The binder covered a largely helical face of an anti-sigma-factor antagonist from Betaproteobacteria. On this surface, a hydrophobic patch adjoins a polar stretch where an acidic loop leads into a helix beginning with two threonines.

Target sequence: MISHDVDNGIYRVKVEGEMTIYHALEHKQALLECLGHCTEMEINLSGVSEMDTTGFQLLVLAKREAEKIGRPMRLVKHSPATLEVMDLFHMAAYFGDPVVMP

Starting minibinder, 91 residues: SEEEKIEKRARDQLTGGDRGSFLHEGVKVLDIKRGEEPRELIVTFIDKNGNEREIAVRYVVKNKRPFIIEYRFLDEDDEDEWKPYSFFLFQ

The predicted pose of the binder on its target:
């Protein structure tokens, strides 16, 4: 599930549950919708129970789209599942945040 | 079998399941077959420029889930080095 709060154009997005191939279309649509309305987007992954390579691809896609339209995007929190994936791909720095345990 | 279920999950991560290759716009997966080594898959696809390309990918298994971690192009001369799969995603 993806939810958000808005604070002065900053979209504080939270992902809960599985961030996998089996939910990827729903998640992509939700993330791109938020990007289309934000001045900045922060993504909280602390509620993510499971992530696969496709979940990682979604974060890459969203970051690239954010850069294309000039809207900052960063990851503000992680879960054990998302930390494992970031370690596997050596990509925590790409998303602009130190890794933070929930 | 357990390994066949894991391989199917890896294949789904490459194809987008029944939904197509929606994460790489303009990319269409044509075929996936097993490589020579365990947990290696050979992917034939049409890239965003309409060219047919071929890569090998490798995945690891953690908690019964596959993670695609490396790739290499098979249709380029002199390209035999495995690269992080994240580099492929940025193309």
């Amino acid at each position: 599930m993806i939810s958000h709060d808005v604070d002065n154009g900053i979209y504080r997005v939270k992902v809960e549950g599985e961030m996998t191939i089996y939910h990827a279309l729903e998640h992509k649509q939700a993330l791109l919708e938020c990007l289309g309305h934000c001045t900045e987007m922060e993504i909280n992954l602390s509620g993510v129970s499971e992530m696969d390579t496709t979940g990682f691809q979604l974060l890459v896609l969203a970051k690239r789209e954010a850069e294309k339209i000039g809207r900052p995007m960063r990851l503000v929190k992680h879960s054990p599942a998302t930390l494992e994936v970031m370690d596997l791909f050596h990509m925590a720095a790409y998303f602009g945040d130190p890794v933070v345990m929930p | 079998s357990e390994e066949e279920k894991i391989e199917k999950r890896a294949r789904d991560q490459l194809t987008g399941g029944d939904r197509g290759s929606f994460l790489h716009e303009g990319v269409k997966v044509l075929d996936i077959k097993r490589g020579e080594e365990p947990r290696e898959l050979i992917v034939t696809f049409i890239d965003k420029n309409g060219n047919e390309r071929e890569i090998a990918v490798r995945y690891v298994v953690k908690n019964k889930r596959p993670f695609i971690i490396e790739y290499r192009f098979l249709d380029e001369d002199d390209e035999d080095e495995w690269k992080p799969y994240s580099f492929f995603l940025f193309q």

All structures and binding outcomes described here were computed rather than measured.

In the starting model, Gln13 of the binder's first helix lay against target Ile21 and Asp52 and hydrogen-bonded to target Thr53. From the binder's fourth strand, Arg65 paired with target Glu50, and Phe67 rested on target Asp52, Val85 and Leu88. Binder loops around Phe22 and Phe90 extended the interface. Each trial made one mutation in the parent, the best design up to that point.

Introducing Ser21Leu into a binder loop increased the predicted affinity. Serine had no persistent contact, and leucine only grazed target Lys28, while hydrogen bonds from binder Phe22 to target Lys28 and from binder His24 to target Gln57 disappeared. These contacts did not explain the gain. The variant became the parent.

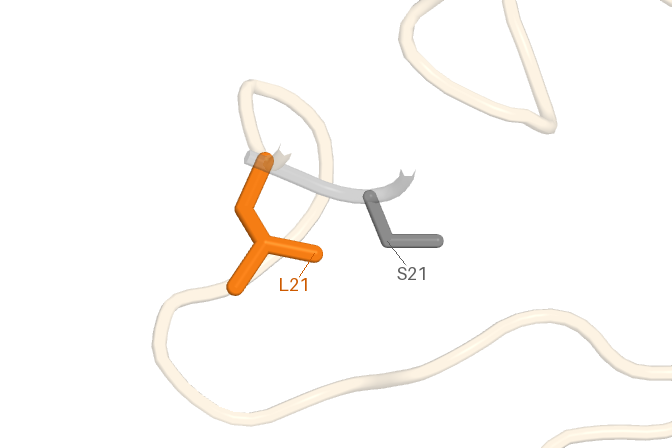
Ser21Leu, with the old side chain in gray and the new in orange; target residues, blue in close-ups, are too distant to appear. Dashes in these pictures mark polar contacts in a single prediction; the description keeps to bonds found in a majority of the models.

Modelling placed Gln13Lys, in the first helix, far below the parent. Glutamine had hydrogen-bonded to the backbone and side chain of target Thr53, whereas lysine could not be positioned reliably. Backbone NH groups at the start of a helix favor hydrogen-bond acceptors, so lysine was plausibly a poor match despite the nearby acidic target Asp52.

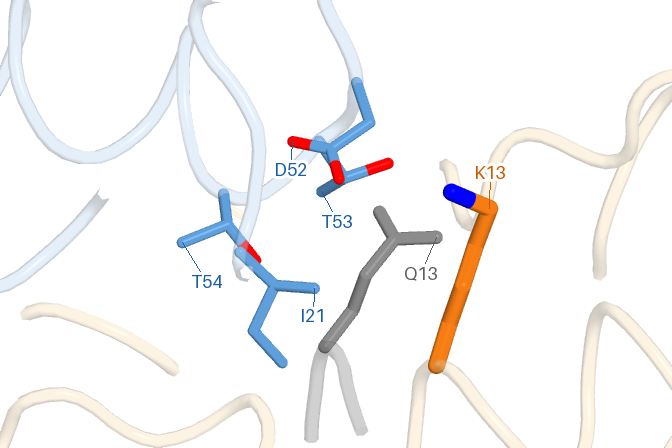
Gln13Lys beside target Ile21, Asp52, Thr53 and Thr54.

The Ile68Gln variant, altered in the fourth strand, was predicted to bind about as strongly as the parent and was not kept. Packing against target Thr53 was lost, as were binder Gln13's hydrogen bonds to it, but the backbone hydrogen bond from position 68 survived. New contacts, including binder Tyr85 with target Gln57, may have compensated.

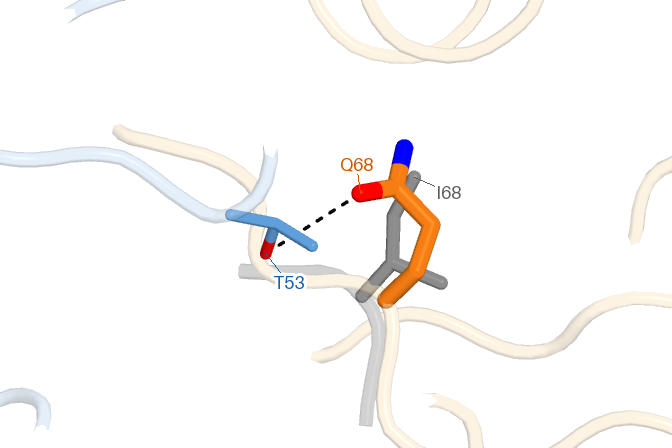
Ile68Gln beside target Thr53.

Carrying the loop mutation Phe22Tyr, the binder was predicted to bind worse than the parent. Phenylalanine had no stable contact in this parent, while tyrosine made a backbone hydrogen bond to target Lys28, and binder Leu23 gained packing against target Thr54. These additions left the decline unexplained.

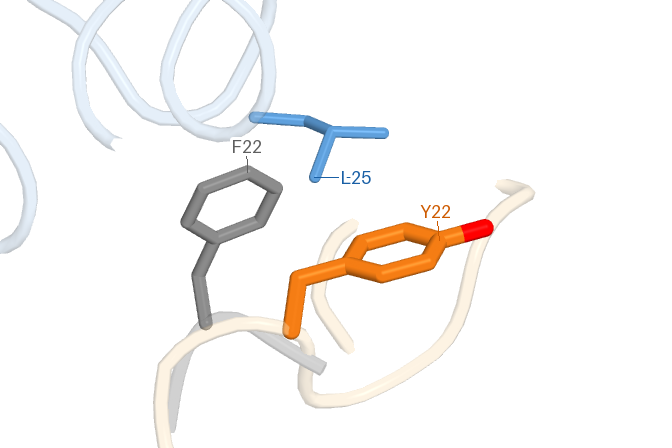
Phe22Tyr near target Leu25, with the old binder superimposed on the new pose.

When Phe22Ile was introduced instead, the modelled complex was about as tight as before, and the parent stood. Isoleucine made the same backbone hydrogen bond to target Lys28 as tyrosine had, suggesting that this bond did not decide either outcome.

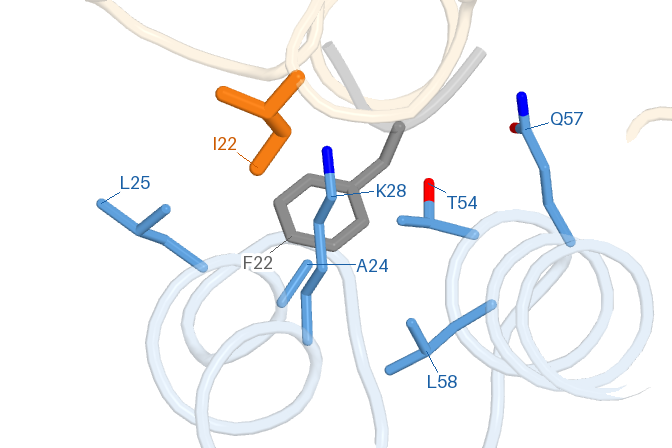
Phe22Ile among target Ala24, Leu25, Lys28, Thr54, Gln57 and Leu58.

Introducing Ile69Leu into the fourth strand left the predicted affinity essentially unchanged. Isoleucine touched target Leu88, and leucine reached target Phe89 as well. Either isomer appeared to suit this hydrophobic patch, and isoleucine stayed.

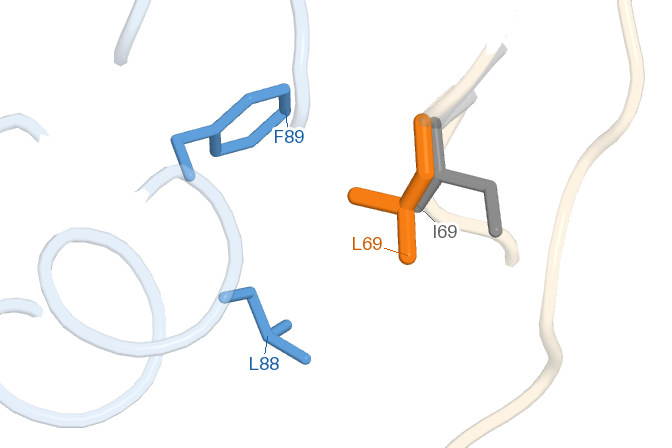
Ile69Leu beside target Leu88 and Phe89.

The calculation placed Ile32Val, in the first strand, above the parent, and the mutation was carried forward. Neither residue consistently touched the target. Removing a methylene group may have adjusted the binder's own packing, but the interface offered no direct explanation.

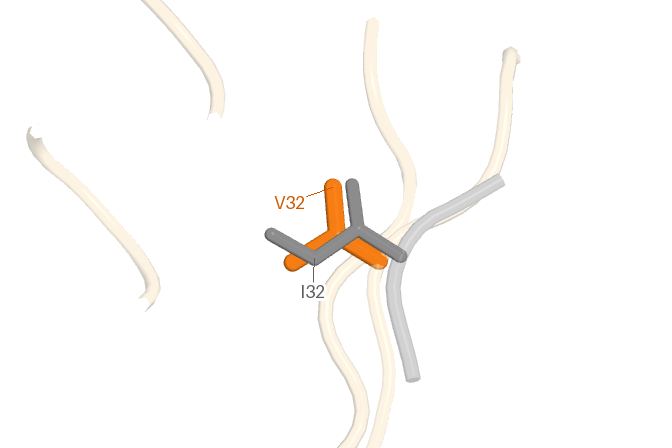
Ile32Val, with no target residue near enough to be shown.

The Arg65Tyr variant was predicted to bind less strongly than this new parent. Tyrosine still lay against target Glu50 from the fourth strand but could not reproduce arginine's salt bridge, a likely cause of the decline. Contacts also shifted elsewhere: binder Ile69 gained target Phe89, while binder Phe90 left target Met91 and Tyr94.

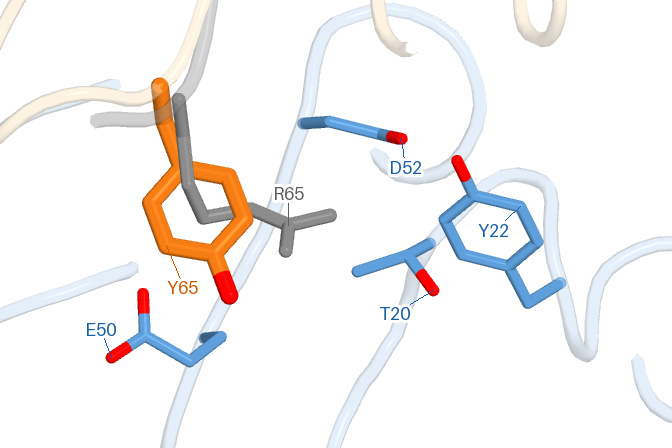
Arg65Tyr with target Thr20, Tyr22, Glu50 and Asp52.

Carrying Arg65Lys, the binder was expected to bind much like the parent. Lysine preserved both the packing and the salt bridge with target Glu50. Together with the tyrosine result, this suggested that positive charge mattered more than the shape of the group bearing it. Arginine was retained.

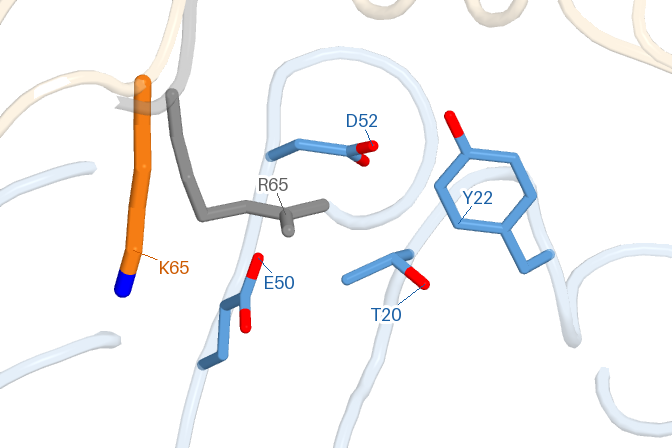
Arg65Lys with target Thr20, Tyr22, Glu50 and Asp52.

When Phe67Trp was introduced into the same strand, the predicted strength of the complex hardly changed. Tryptophan kept the contacts with target Asp52, Val85 and Leu88 and added a hydrogen bond to the backbone of target Met51. The site seemed to accept a larger ring, although losses elsewhere, including binder Leu89 against target Phe56, may have offset any benefit. Phenylalanine stayed.

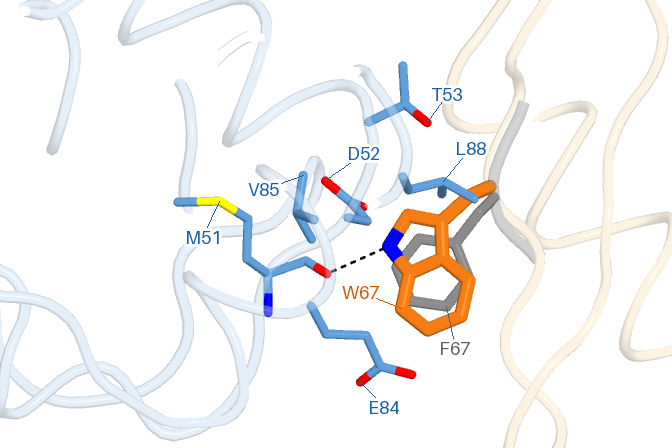
Phe67Trp among target Met51, Asp52, Thr53, Glu84, Val85 and Leu88.

Introducing Gln13Glu into the first helix increased the computed affinity. Glutamate still lay against target Ile21 and Asp52. Where glutamine had hydrogen-bonded only to target Thr53, however, glutamate engaged the backbones of target Thr53 and Thr54 and the Thr54 side chain. A carboxylate is well suited to capping the exposed NH groups at the start of a helix, and this probably outweighed repulsion from target Asp52. Binder Arg9 also gained a salt bridge to that aspartate, while binder Asp12 lost its hold on target Tyr22. This variant became the parent.

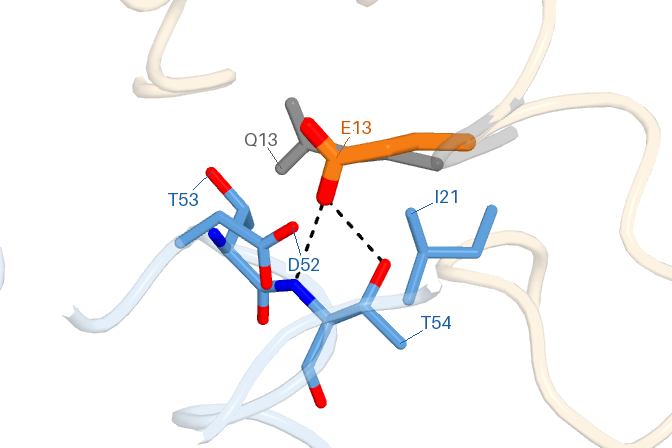
Gln13Glu beside target Ile21, Asp52, Thr53 and Thr54.

Modelling put Phe67Asp far below the parent. Of the ring's contacts with target Asp52, Val85 and Leu88, aspartate kept only the last. It presumably left hydrophobic surface poorly covered while bringing a negative charge near target Asp52, problems that neither aromatic residue had posed.

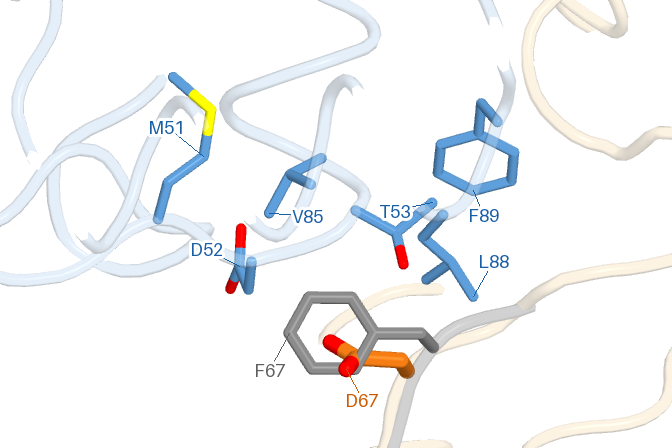
Phe67Asp among target Met51, Asp52, Thr53, Val85, Leu88 and Phe89.

The Glu13Ser variant was predicted to bind far less strongly than the parent. Serine touched target Thr53 but reproduced neither glutamate's hydrogen bonds nor its packing against target Ile21 and Asp52. Although a hydroxyl can accept hydrogen bonds, this side chain was probably too short to cap the target helix.

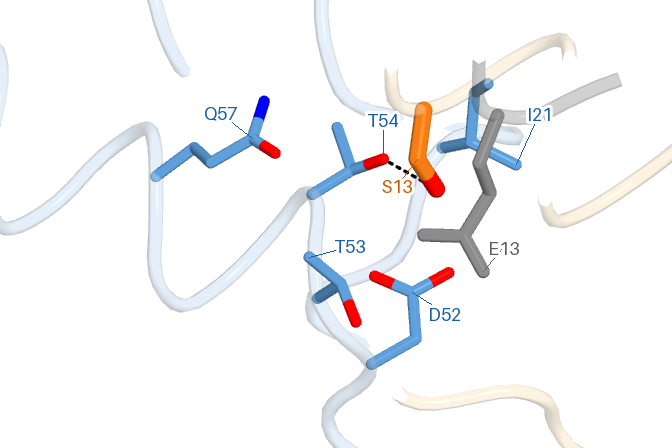
Glu13Ser with target Ile21, Asp52, Thr53, Thr54 and Gln57.

Carrying Glu13Met, the binder bound far worse than the parent in the prediction. Methionine was long enough to rest against target Ile21, Asp52 and Thr53, yet formed no hydrogen bonds there. Filling the space was apparently no substitute for satisfying the target's polar groups.

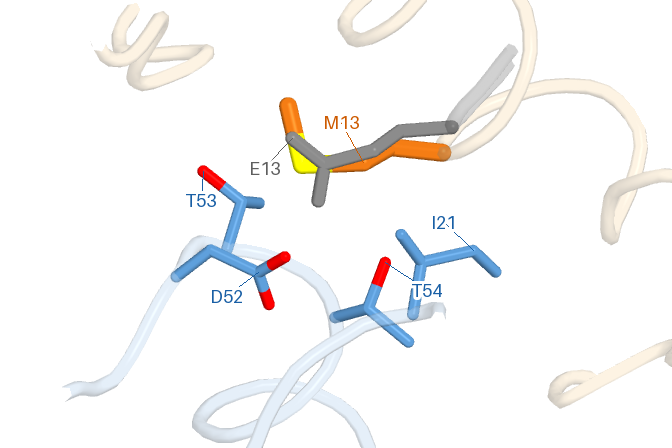
Glu13Met with target Ile21, Asp52, Thr53 and Thr54.

When Glu13Leu was introduced, the modelled complex was far weaker. Leucine touched target Asp52 and Thr53 without hydrogen bonding, and binder Arg9 lost its salt bridge to target Asp52. As with methionine, removing the like-charge pairing did not seem to repay the loss of the helix cap. Glutamate remained.

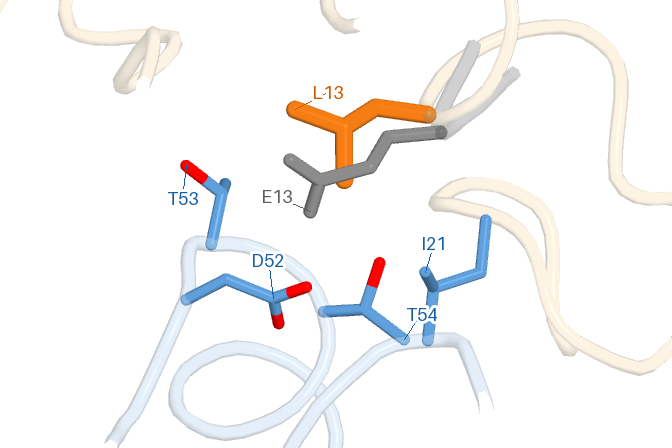
Glu13Leu with target Ile21, Asp52, Thr53 and Thr54.

Introducing Ser86Pro into the loop near the binder's C terminus increased the predicted affinity. Serine had touched target Met91, whereas proline settled against target Phe56 and Phe89 and made a backbone hydrogen bond to target Gln57. Its nonpolar ring suits aromatic surfaces and restricts the backbone, and either property may have helped. Elsewhere, binder Asp12 regained target Tyr22, binder Leu89 left target Phe56 and Val60, and binder Arg9 lost its bridge to target Asp52. The mutation was carried forward.

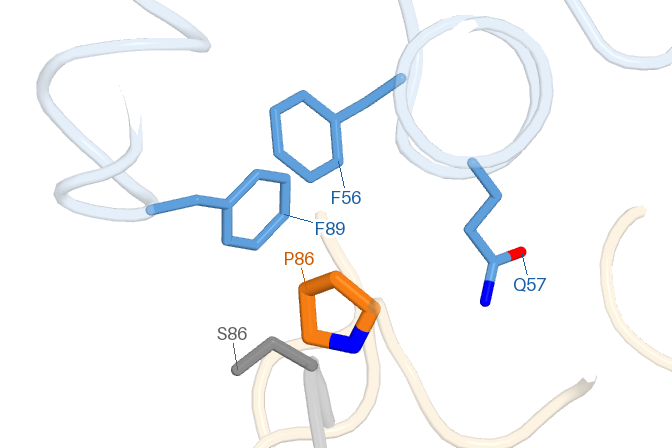
Ser86Pro with target Phe56, Gln57 and Phe89, the old binder superimposed on the new pose.

The calculation placed the loop mutation Gly17Phe about level with the parent, and it was not adopted. Neither residue made lasting contact with the target, so the added ring apparently found no partner. Binder Leu89 gained contact with target Arg64, while binder Leu23 lost target Thr54.

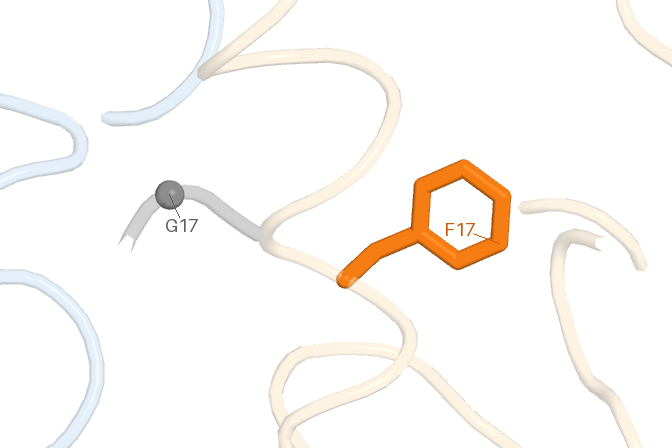
Gly17Phe, with the old binder superimposed on the new pose and no target residue near enough to be shown.

The Arg9Lys variant, altered in the first helix, was expected to bind about as strongly as the parent. Arginine now formed a salt bridge with target Glu50, whereas lysine merely brushed target Tyr22. That bridge seemed dispensable, perhaps because binder Arg65 also paired with the same glutamate. Arginine stayed.

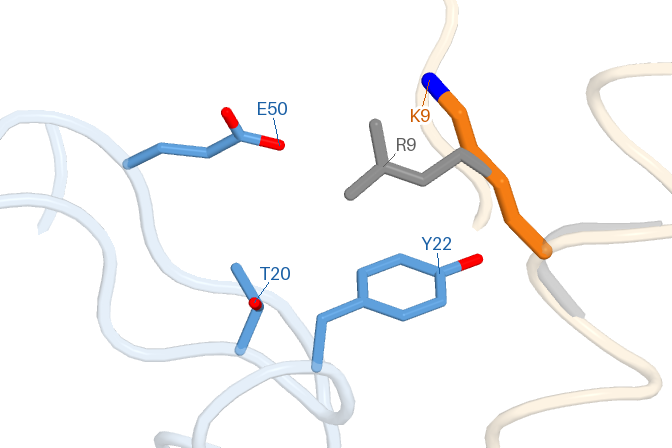
Arg9Lys with target Thr20, Tyr22 and Glu50.

Carrying Phe22Tyr in this later background, the binder was predicted to bind like the parent, which was retained. Phenylalanine now lay against target Ala24, Leu25 and Lys28, with a backbone hydrogen bond to the lysine, while tyrosine held no consistent contact. The contacts did not explain why this loss was tolerated. Since the same mutation had earlier been unfavorable, its predicted effect appeared to depend on the parent.

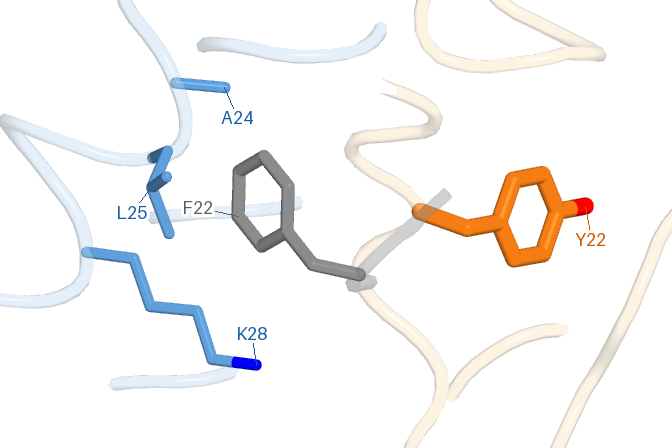
Phe22Tyr with target Ala24, Leu25 and Lys28.

The best design overall carried Gln13Glu + Ser21Leu + Ile32Val + Ser86Pro. It was predicted to bind far better than the starting design, and its interface was modelled with confidence.

Final sequence: SEEEKIEKRARDELTGGDRGLFLHEGVKVLDVKRGEEPRELIVTFIDKNGNEREIAVRYVVKNKRPFIIEYRFLDEDDEDEWKPYPFFLFQ

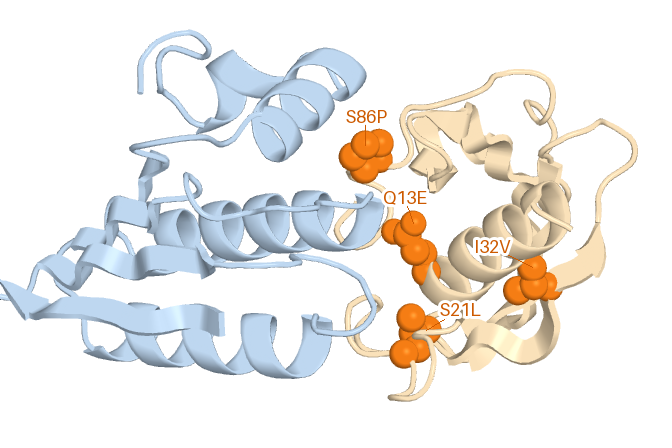
The final complex, with the target in pale blue, the binder in pale orange and the side chains that differ from the start as orange spheres.

Against this target, the predictions favored above all a hydrogen-bond acceptor at binder position 13 long enough to reach target Thr53 and Thr54. Glutamate surpassed glutamine despite the adjacent target Asp52, while lysine, serine, methionine and leucine were heavily penalized. On the binder's fourth strand, they favored an aromatic ring at position 67 over target Val85 and Leu88, and a positive side chain at position 65 opposite target Glu50. Aspartate at the former and tyrosine at the latter were substitutions to avoid. Proline was preferred to serine at binder position 86, against target Phe56 and Phe89.

The predictions also favored binder Leu21 and Val32, for reasons the contacts did not reveal. Binder positions 9, 17, 68 and 69 tolerated the replacements tried, while tyrosine at position 22 was neutral at best. Extra contacts alone were a poor guide to predicted affinity, and the more useful test was whether a side chain's reach and chemistry matched the target groups facing it.